Interviewer: The target is a bacterial Hedgehog/Intein (Hint) domain-containing protein.

Target sequence: MPDPITHYTPDSSSPAGDFFSVTPDDDTDLSIYCRALYIGTTGDLALISVGGTTVTFRNVAAGSILPVRASRVLDTGTTATDIVALW

Starting minibinder: MSTRMLKAMADILADFSDRLERLVKQNKSSGVSADELLAALASSEDFQKIQSDHFEKFEASESEEEALEEFKESMKDFFRRNGLDEVVDS

Predicted complex (target, then binder):
Amino acid sequence: MPDPITHYTPDSSSPAGDFFSVTPDDDTDLSIYCRALYIGTTGDLALISVGGTTVTFRNVAAGSILPVRASRVLDTGTTATDIVALW
Amino acid sequence: MSTRMLKAMADILADFSDRLERLVKQNKSSGVSADELLAALASSEDFQKIQSDHFEKFEASESEEEALEEFKESMKDFFRRNGLDEVVDS
């Protein structure tokens, strides 16, 4: 970015809580349940959905948007980085 | 791609995900949750290539509306190829 994908930052042009950076953590729910996740680097993504299902997205390509409503992004099983929640 | 465009793509995908959830709930005999089915579909190279190709199109497009409509049509084709025509036709 300046395309928004490659230059995303925590302090982008939308400060009103449209999105936030996610740090995978096995023990902590996201502060806001997202409606989608943007994945910045290629890798696996393990998460718990708002429905309580633990799922793993495998080999998610950098720049992918996953339309999943996640309550928690797990550290165990997640190798992707630069994860941004969109709500 | 702008934050606005990123959210627009996410909105399109979320609508298809909501339709998929409704379809799975209507077909109780499937035995697979919508979240698990979505994870399988989104892990496919086909799904991921559509998104990567369209990120490039968003950067080159003079009309964001046309680019978003092309993305939506590509996603419809993806669901059809996976035997999920009802997600598209609902």
């Amino acid at each position: 970015m300046p395309d928004p994908i490659t230059h995303y930052t925590p302090d982008s042009s939308s400060p009103a809580g449209d999105f936030f950076s996610v740090t995978p953590d096995d023990d902590t729910d996201l502060s806001i349940y997202c409606r989608a996740l943007y994945i910045g680097t290629t890798g696996d993504l393990a998460l718990i959905s708002v429905g309580g299902t633990t799922v793993t997205f495998r080999n998610v390509a950098a720049g992918s948007i996953l339309p999943v409503r996640a309550s928690r992004v797990l550290d165990t099983g997640t190798t992707a980085t630069d994860i941004v929640a969109l709500w | 791609m702008s934050t606005r465009m990123l959210k627009a793509m996410a909105d399109i995908l979320a609508d298809f995900s909501d339709r998929l959830e409704r379809l799975v709930k209507q077909n109780k005999s499937s035995g697979v949750s919508a979240d698990e089915l979505l994870a399988a579909l989104a892990s496919s190279e086909d799904f991921q290539k559509i998104q990567s190709d369209h990120f490039e199109k968003f950067e080159a497009s003079e009309s964001e509306e046309e680019a978003l409509e092309e993305f939506k049509e590509s996603m419809k084709d993806f669901f059809r190829r996976n035997g999920l025509d009802e997600v598209v036709d609902s």

Designer: Every structure and outcome here is a computed prediction, not an experimental measurement.

Interviewer: What happens in round one, with L6I and A14V in the binder's first helix?

Designer: The model finds the design more likely to bind, so it becomes the parent, the basis for further edits. I6 keeps leucine's contacts with target Y38 and I65 and adds F19. V14 rests against target R35 and P67, which alanine only grazed. Both plausibly improve the nonpolar fit, but their contributions can't be separated.

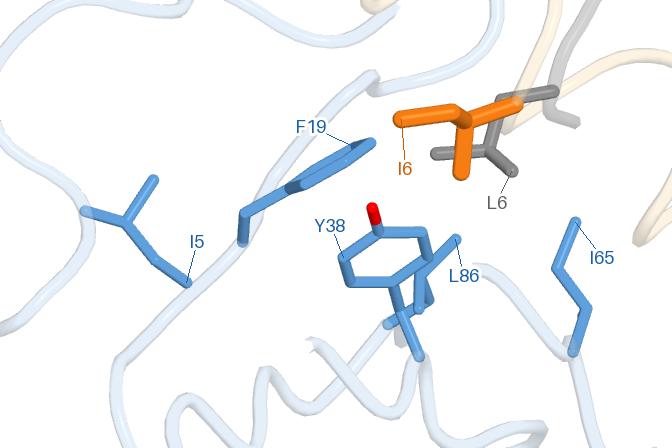
L6I is shown near target F19, Y38 and I65, with the old side chain gray, the new one orange and target residues blue. Throughout, dashed lines are the polar contacts of just the one model drawn; the discussion ignores those that don't recur across predictions.

Interviewer: And I6V with E21S, on the same helix?

Designer: Predicted binding is about level, and the parent stays. The shorter V6 holds target F19 and I65 but loses Y38, while S21 gives up the salt bridge to target R69. Binder S43 gains contact with target R58. Neither lost contact seems essential.

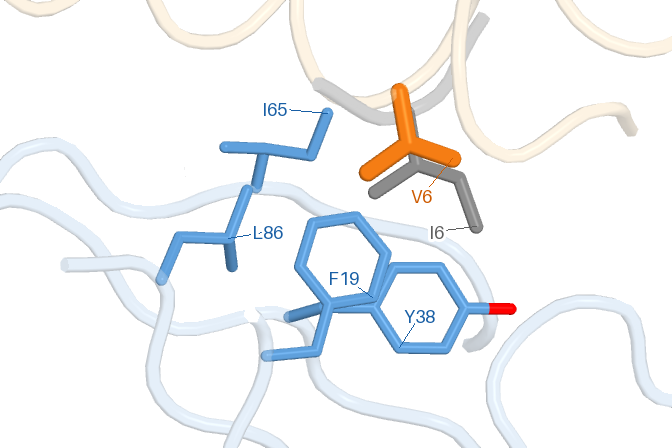
I6V is shown with target F19, Y38, I65 and L86.

Interviewer: What about S17D and, in helix 2, L38Y?

Designer: Binding becomes less likely in the model, so both are dropped. D17 gains a salt bridge to target R69 but loses serine's hydrogen bond to the P67 backbone. Y38 on the binder keeps target P67 and trades V68 for F57. The lost bond or the bulkier ring could be responsible.

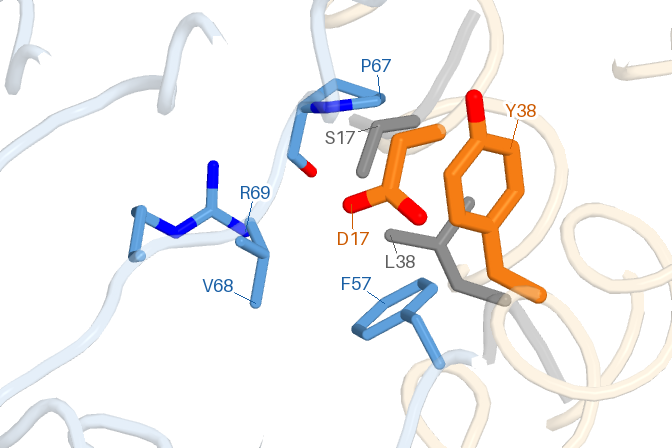
L38Y and S17D are shown with target F57, P67, V68 and R69.

Interviewer: Round four combines E36T and S43I in helix 2 with F47L in helix 3.

Designer: The model rates this far less likely to bind and cannot place it reliably, so the parent stands. Previously, E36 lay against target T53, S43 hydrogen-bonded to the target's R58 backbone, and F47 skimmed target I65. Isoleucine's side chain cannot form that bond, but no single edit can be blamed.

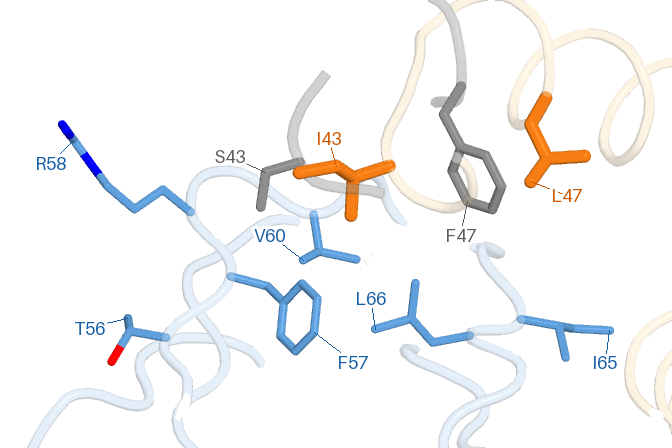
S43I and F47L are shown with target F57, R58 and I65.

Interviewer: How do E36V and Q51T fare?

Designer: The predicted chance of binding falls sharply, and neither is kept. V36 hardly reaches target T53. In helix 3, Q51 lay along target S64 and I65 and hydrogen-bonded to the I65 backbone, which threonine is probably too short to do. Binder S17 also loses its backbone bond, suggesting a wider disturbance.

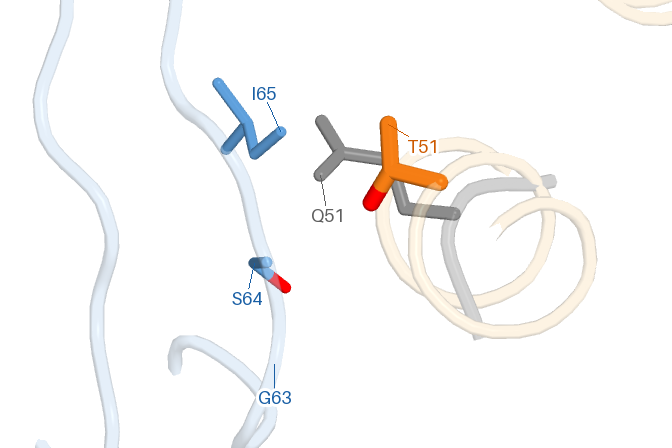
Q51T is shown with target G63, S64 and I65.

Interviewer: What does F55Q do alone, further along helix 3?

Designer: It makes binding more likely, by the model, and gives a new parent. F55 had no stable target contact in the previous parent, whereas Q55 touches target G63 and hydrogen-bonds to its backbone. An exposed backbone apparently suits an amide better than an aromatic ring.

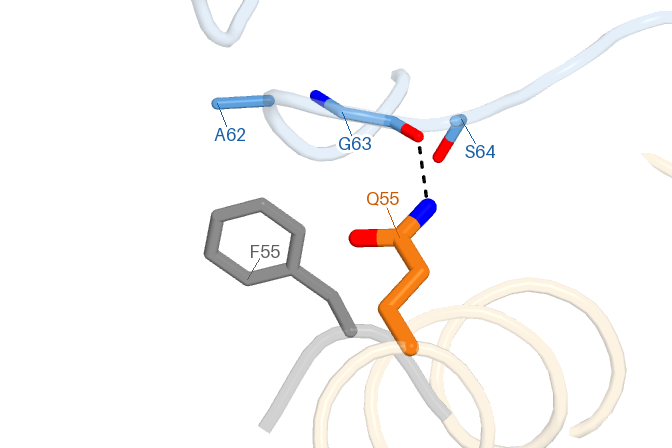
F55Q is shown with target A62, G63 and S64.

Interviewer: Next come I6V, S17V and, in helix 2, D35E.

Designer: These are predicted to make binding less likely and are set aside. V6 still meets target F19. V17 touches target P67 but has no hydroxyl to bond with its backbone. E35 touches target S49 but loses the hydrogen bond to it and the contact with T53. Since I6V was tolerated earlier, the missing hydrogen bonds are the likelier cause.

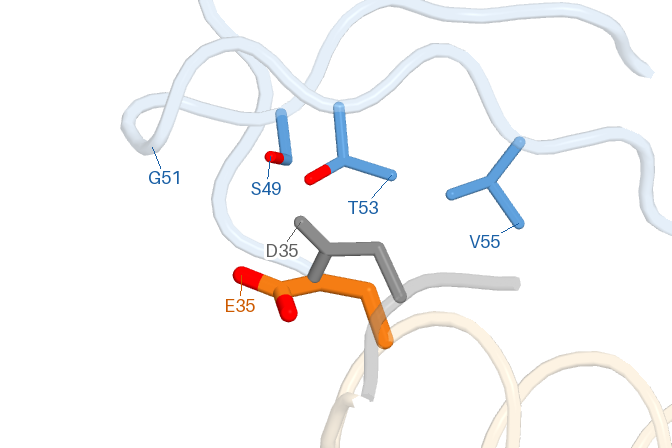
D35E is shown with target S49, T53 and V55.

Interviewer: And L13F and V14A in helix 1, with A42L in helix 2?

Designer: Binding looks far less likely to the model, which finds no trustworthy arrangement, so nothing carries forward. In the parent, L13 sits on target I65 and P67, V14 on R35 and P67, and A42 on F57. Larger residues at 13 and 42 may crowd the interface, while A14 may leave a gap.

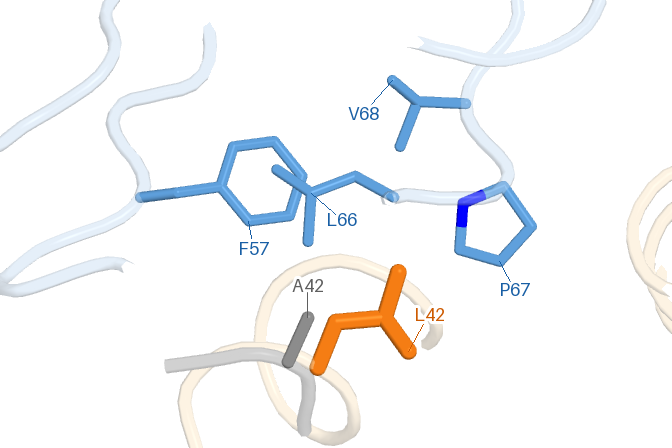
A42L is shown with target F57, L66, P67 and V68.

Interviewer: Round nine pairs T3K in helix 1 with Q48W in helix 3.

Designer: The prediction hardly moves, and the parent remains. K3 touches target F19 as threonine did. W48 spreads from target V60 onto A61, S64 and L66, but loses glutamine's bond to the N59 backbone. Binder V14, L38 and A39 lose some packing, so gains and losses may cancel.

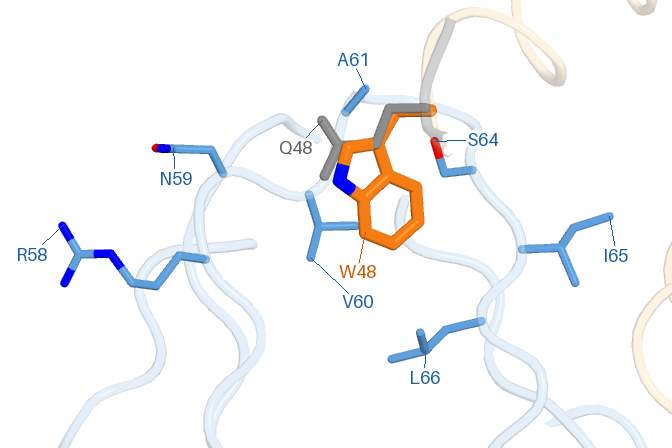
Q48W is shown with target N59, V60, A61, S64 and L66.

Interviewer: What about L13Q alone?

Designer: It is less likely to bind, by the model, and L13 stays. Glutamine keeps target P67 and hydrogen-bonds to the I65 backbone, but both it and binder Q51 stop packing against I65. This nonpolar patch seems to value leucine's cover above an added hydrogen bond.

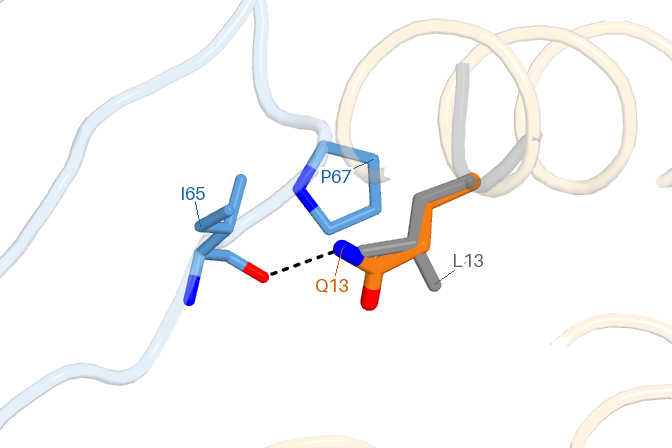
L13Q is shown with target I65 and P67.

Interviewer: And A42R?

Designer: The modelled likelihood of binding drops steeply, so it is discarded. Where alanine touched only target F57, arginine also reaches P67 and V68 and bonds to the P67 backbone. Neighbouring contacts rearrange: some appear, but binder L38 leaves target P67, and binder D35 and E36 lose packing on target S49 and T53, respectively. A long, charged side chain probably fits poorly in this tight, nonpolar spot.

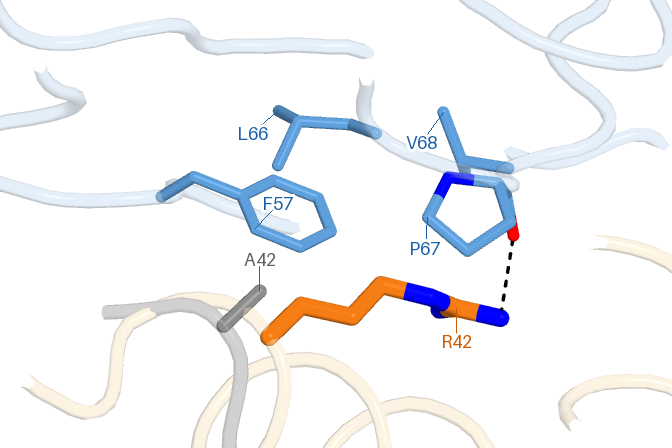
A42R is shown with target F57, L66, P67 and V68.

Interviewer: What follows from D11K and D18A in the binder's first helix?

Designer: The model judges binding less likely, and the parent is unchanged. Position 11 has no lasting contact before or after, while A18 loses the salt bridge to target R69. Binder S17 and Q48 also lose their backbone bonds. Making this face more positive plausibly suits the target's arginines poorly.

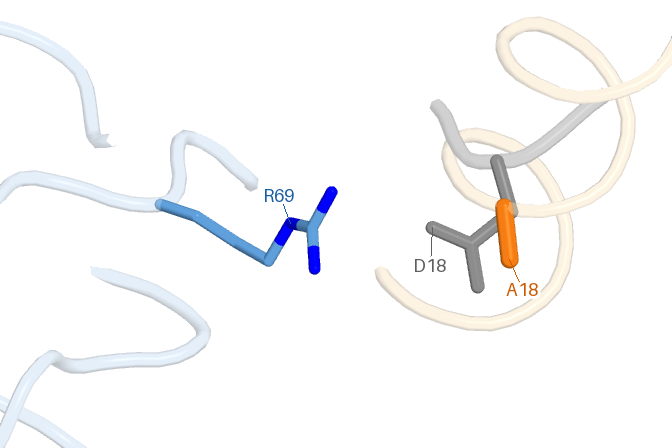
D18A is shown with target R69.

Interviewer: How about D35E with Q55R?

Designer: The design is about as likely to bind in the model, so the parent is retained. This time E35 preserves aspartate's hydrogen bond to target S49 and its contact with T53. R55 still touches target G63 but bonds to the A62 backbone instead. Each seems to do its predecessor's job.

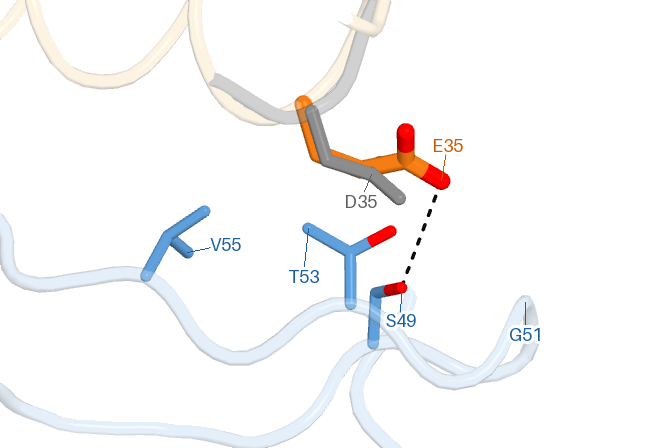
D35E is shown with target S49, T53 and V55.

Interviewer: Round fourteen brings K7M in helix 1 and A42G.

Designer: Together they raise the predicted likelihood of binding and form the new parent. M7 exchanges lysine's salt bridge with target D18 for nonpolar contact with target L86. G42 only brushes target F57 and L66, and binder Q48 gains a bond to the target's A61 backbone. Methionine's packing or the room left by glycine could explain the gain.

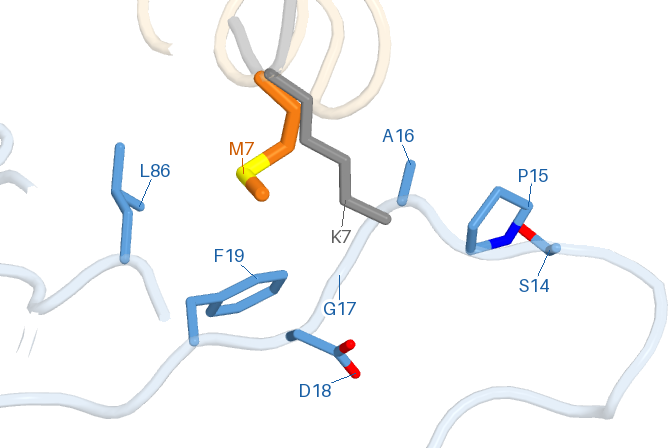
K7M is shown with target D18, F19 and L86.

Interviewer: What of S2M and T3P at the binder's N-terminus, with V88A in helix 5?

Designer: By the model, this design is far more likely to bind, and it takes over as parent. The contacts don't explain why. Positions 2 and 88 make no steady target contact either way, and P3 touches target F19 less than threonine did. Proline can suit a helix's first turn, so an effect on the fold is conceivable.

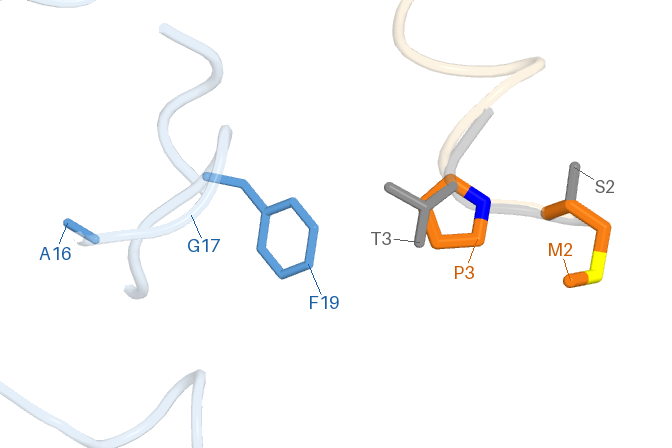
T3P and S2M are shown with target A16, G17 and F19.

Interviewer: And D35E with Q51L?

Designer: That pair leaves binding far less likely in the prediction and is rejected. E35 touches target S49 and T53 but loses the S49 hydrogen bond. L51 lies against target S64 and I65 but cannot bond to the I65 backbone. D35E was tolerated in round thirteen, and both replacements of Q51 accompany large drops, so suspicion falls on losing glutamine, though that is never tested alone.

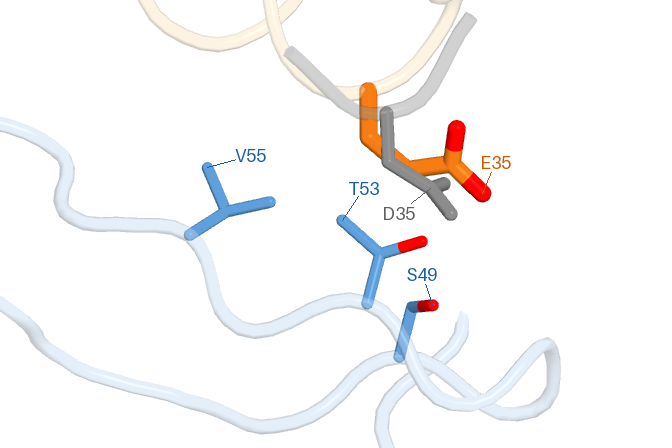
D35E is shown with target S49, T53 and V55.

Interviewer: Which design comes out best overall?

Designer: The one from round fifteen, carrying S2M, T3P, L6I, K7M, A14V, A42G, F55Q and V88A. It is predicted to be far more likely to bind than the start, with a confidently modelled interface.

Final sequence: MMPRMIMAMADILVDFSDRLERLVKQNKSSGVSADELLAALGSSEDFQKIQSDHQEKFEASESEEEALEEFKESMKDFFRRNGLDEVADS

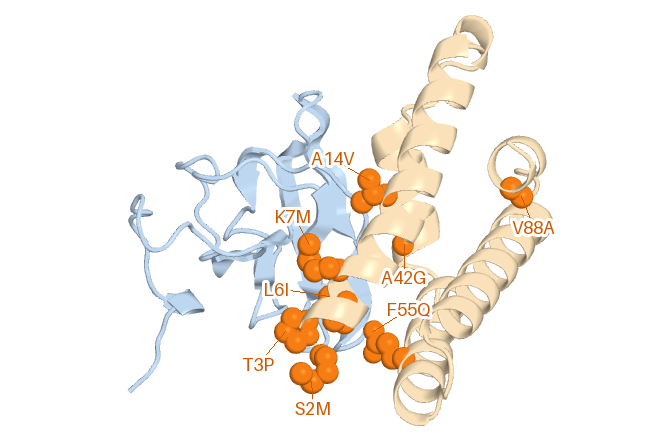
The final complex is shown with the target pale blue, the binder pale orange and side chains that differ from the start as orange spheres.

Interviewer: So what does this target want from a binder?

Designer: The predictions favor moderately sized nonpolar side chains over its hydrophobic surface: binder I6 on target Y38 and I65, M7 on L86, L13 on I65 and P67, and L38 on F57, P67 and V68. Binder V14 rests on target R35 and A39 on V55 and F57, while position 42 does best small.

Around that core, they favor polar side chains that reach the target's backbone: binder S17 to P67, S43 to R58, Q48 to A61, Q51 to I65 and Q55 to G63. Binder D35 bonds to target S49, and acidic binder D11 and D18 pair with target R35 and R69.

They disfavor arginine at 42 and glutamine at 13. On less direct evidence, also avoid other bulky residues at 42, giving up the hydrogen bonds at 17 and 51, and stripping the acids at 11 and 18 together.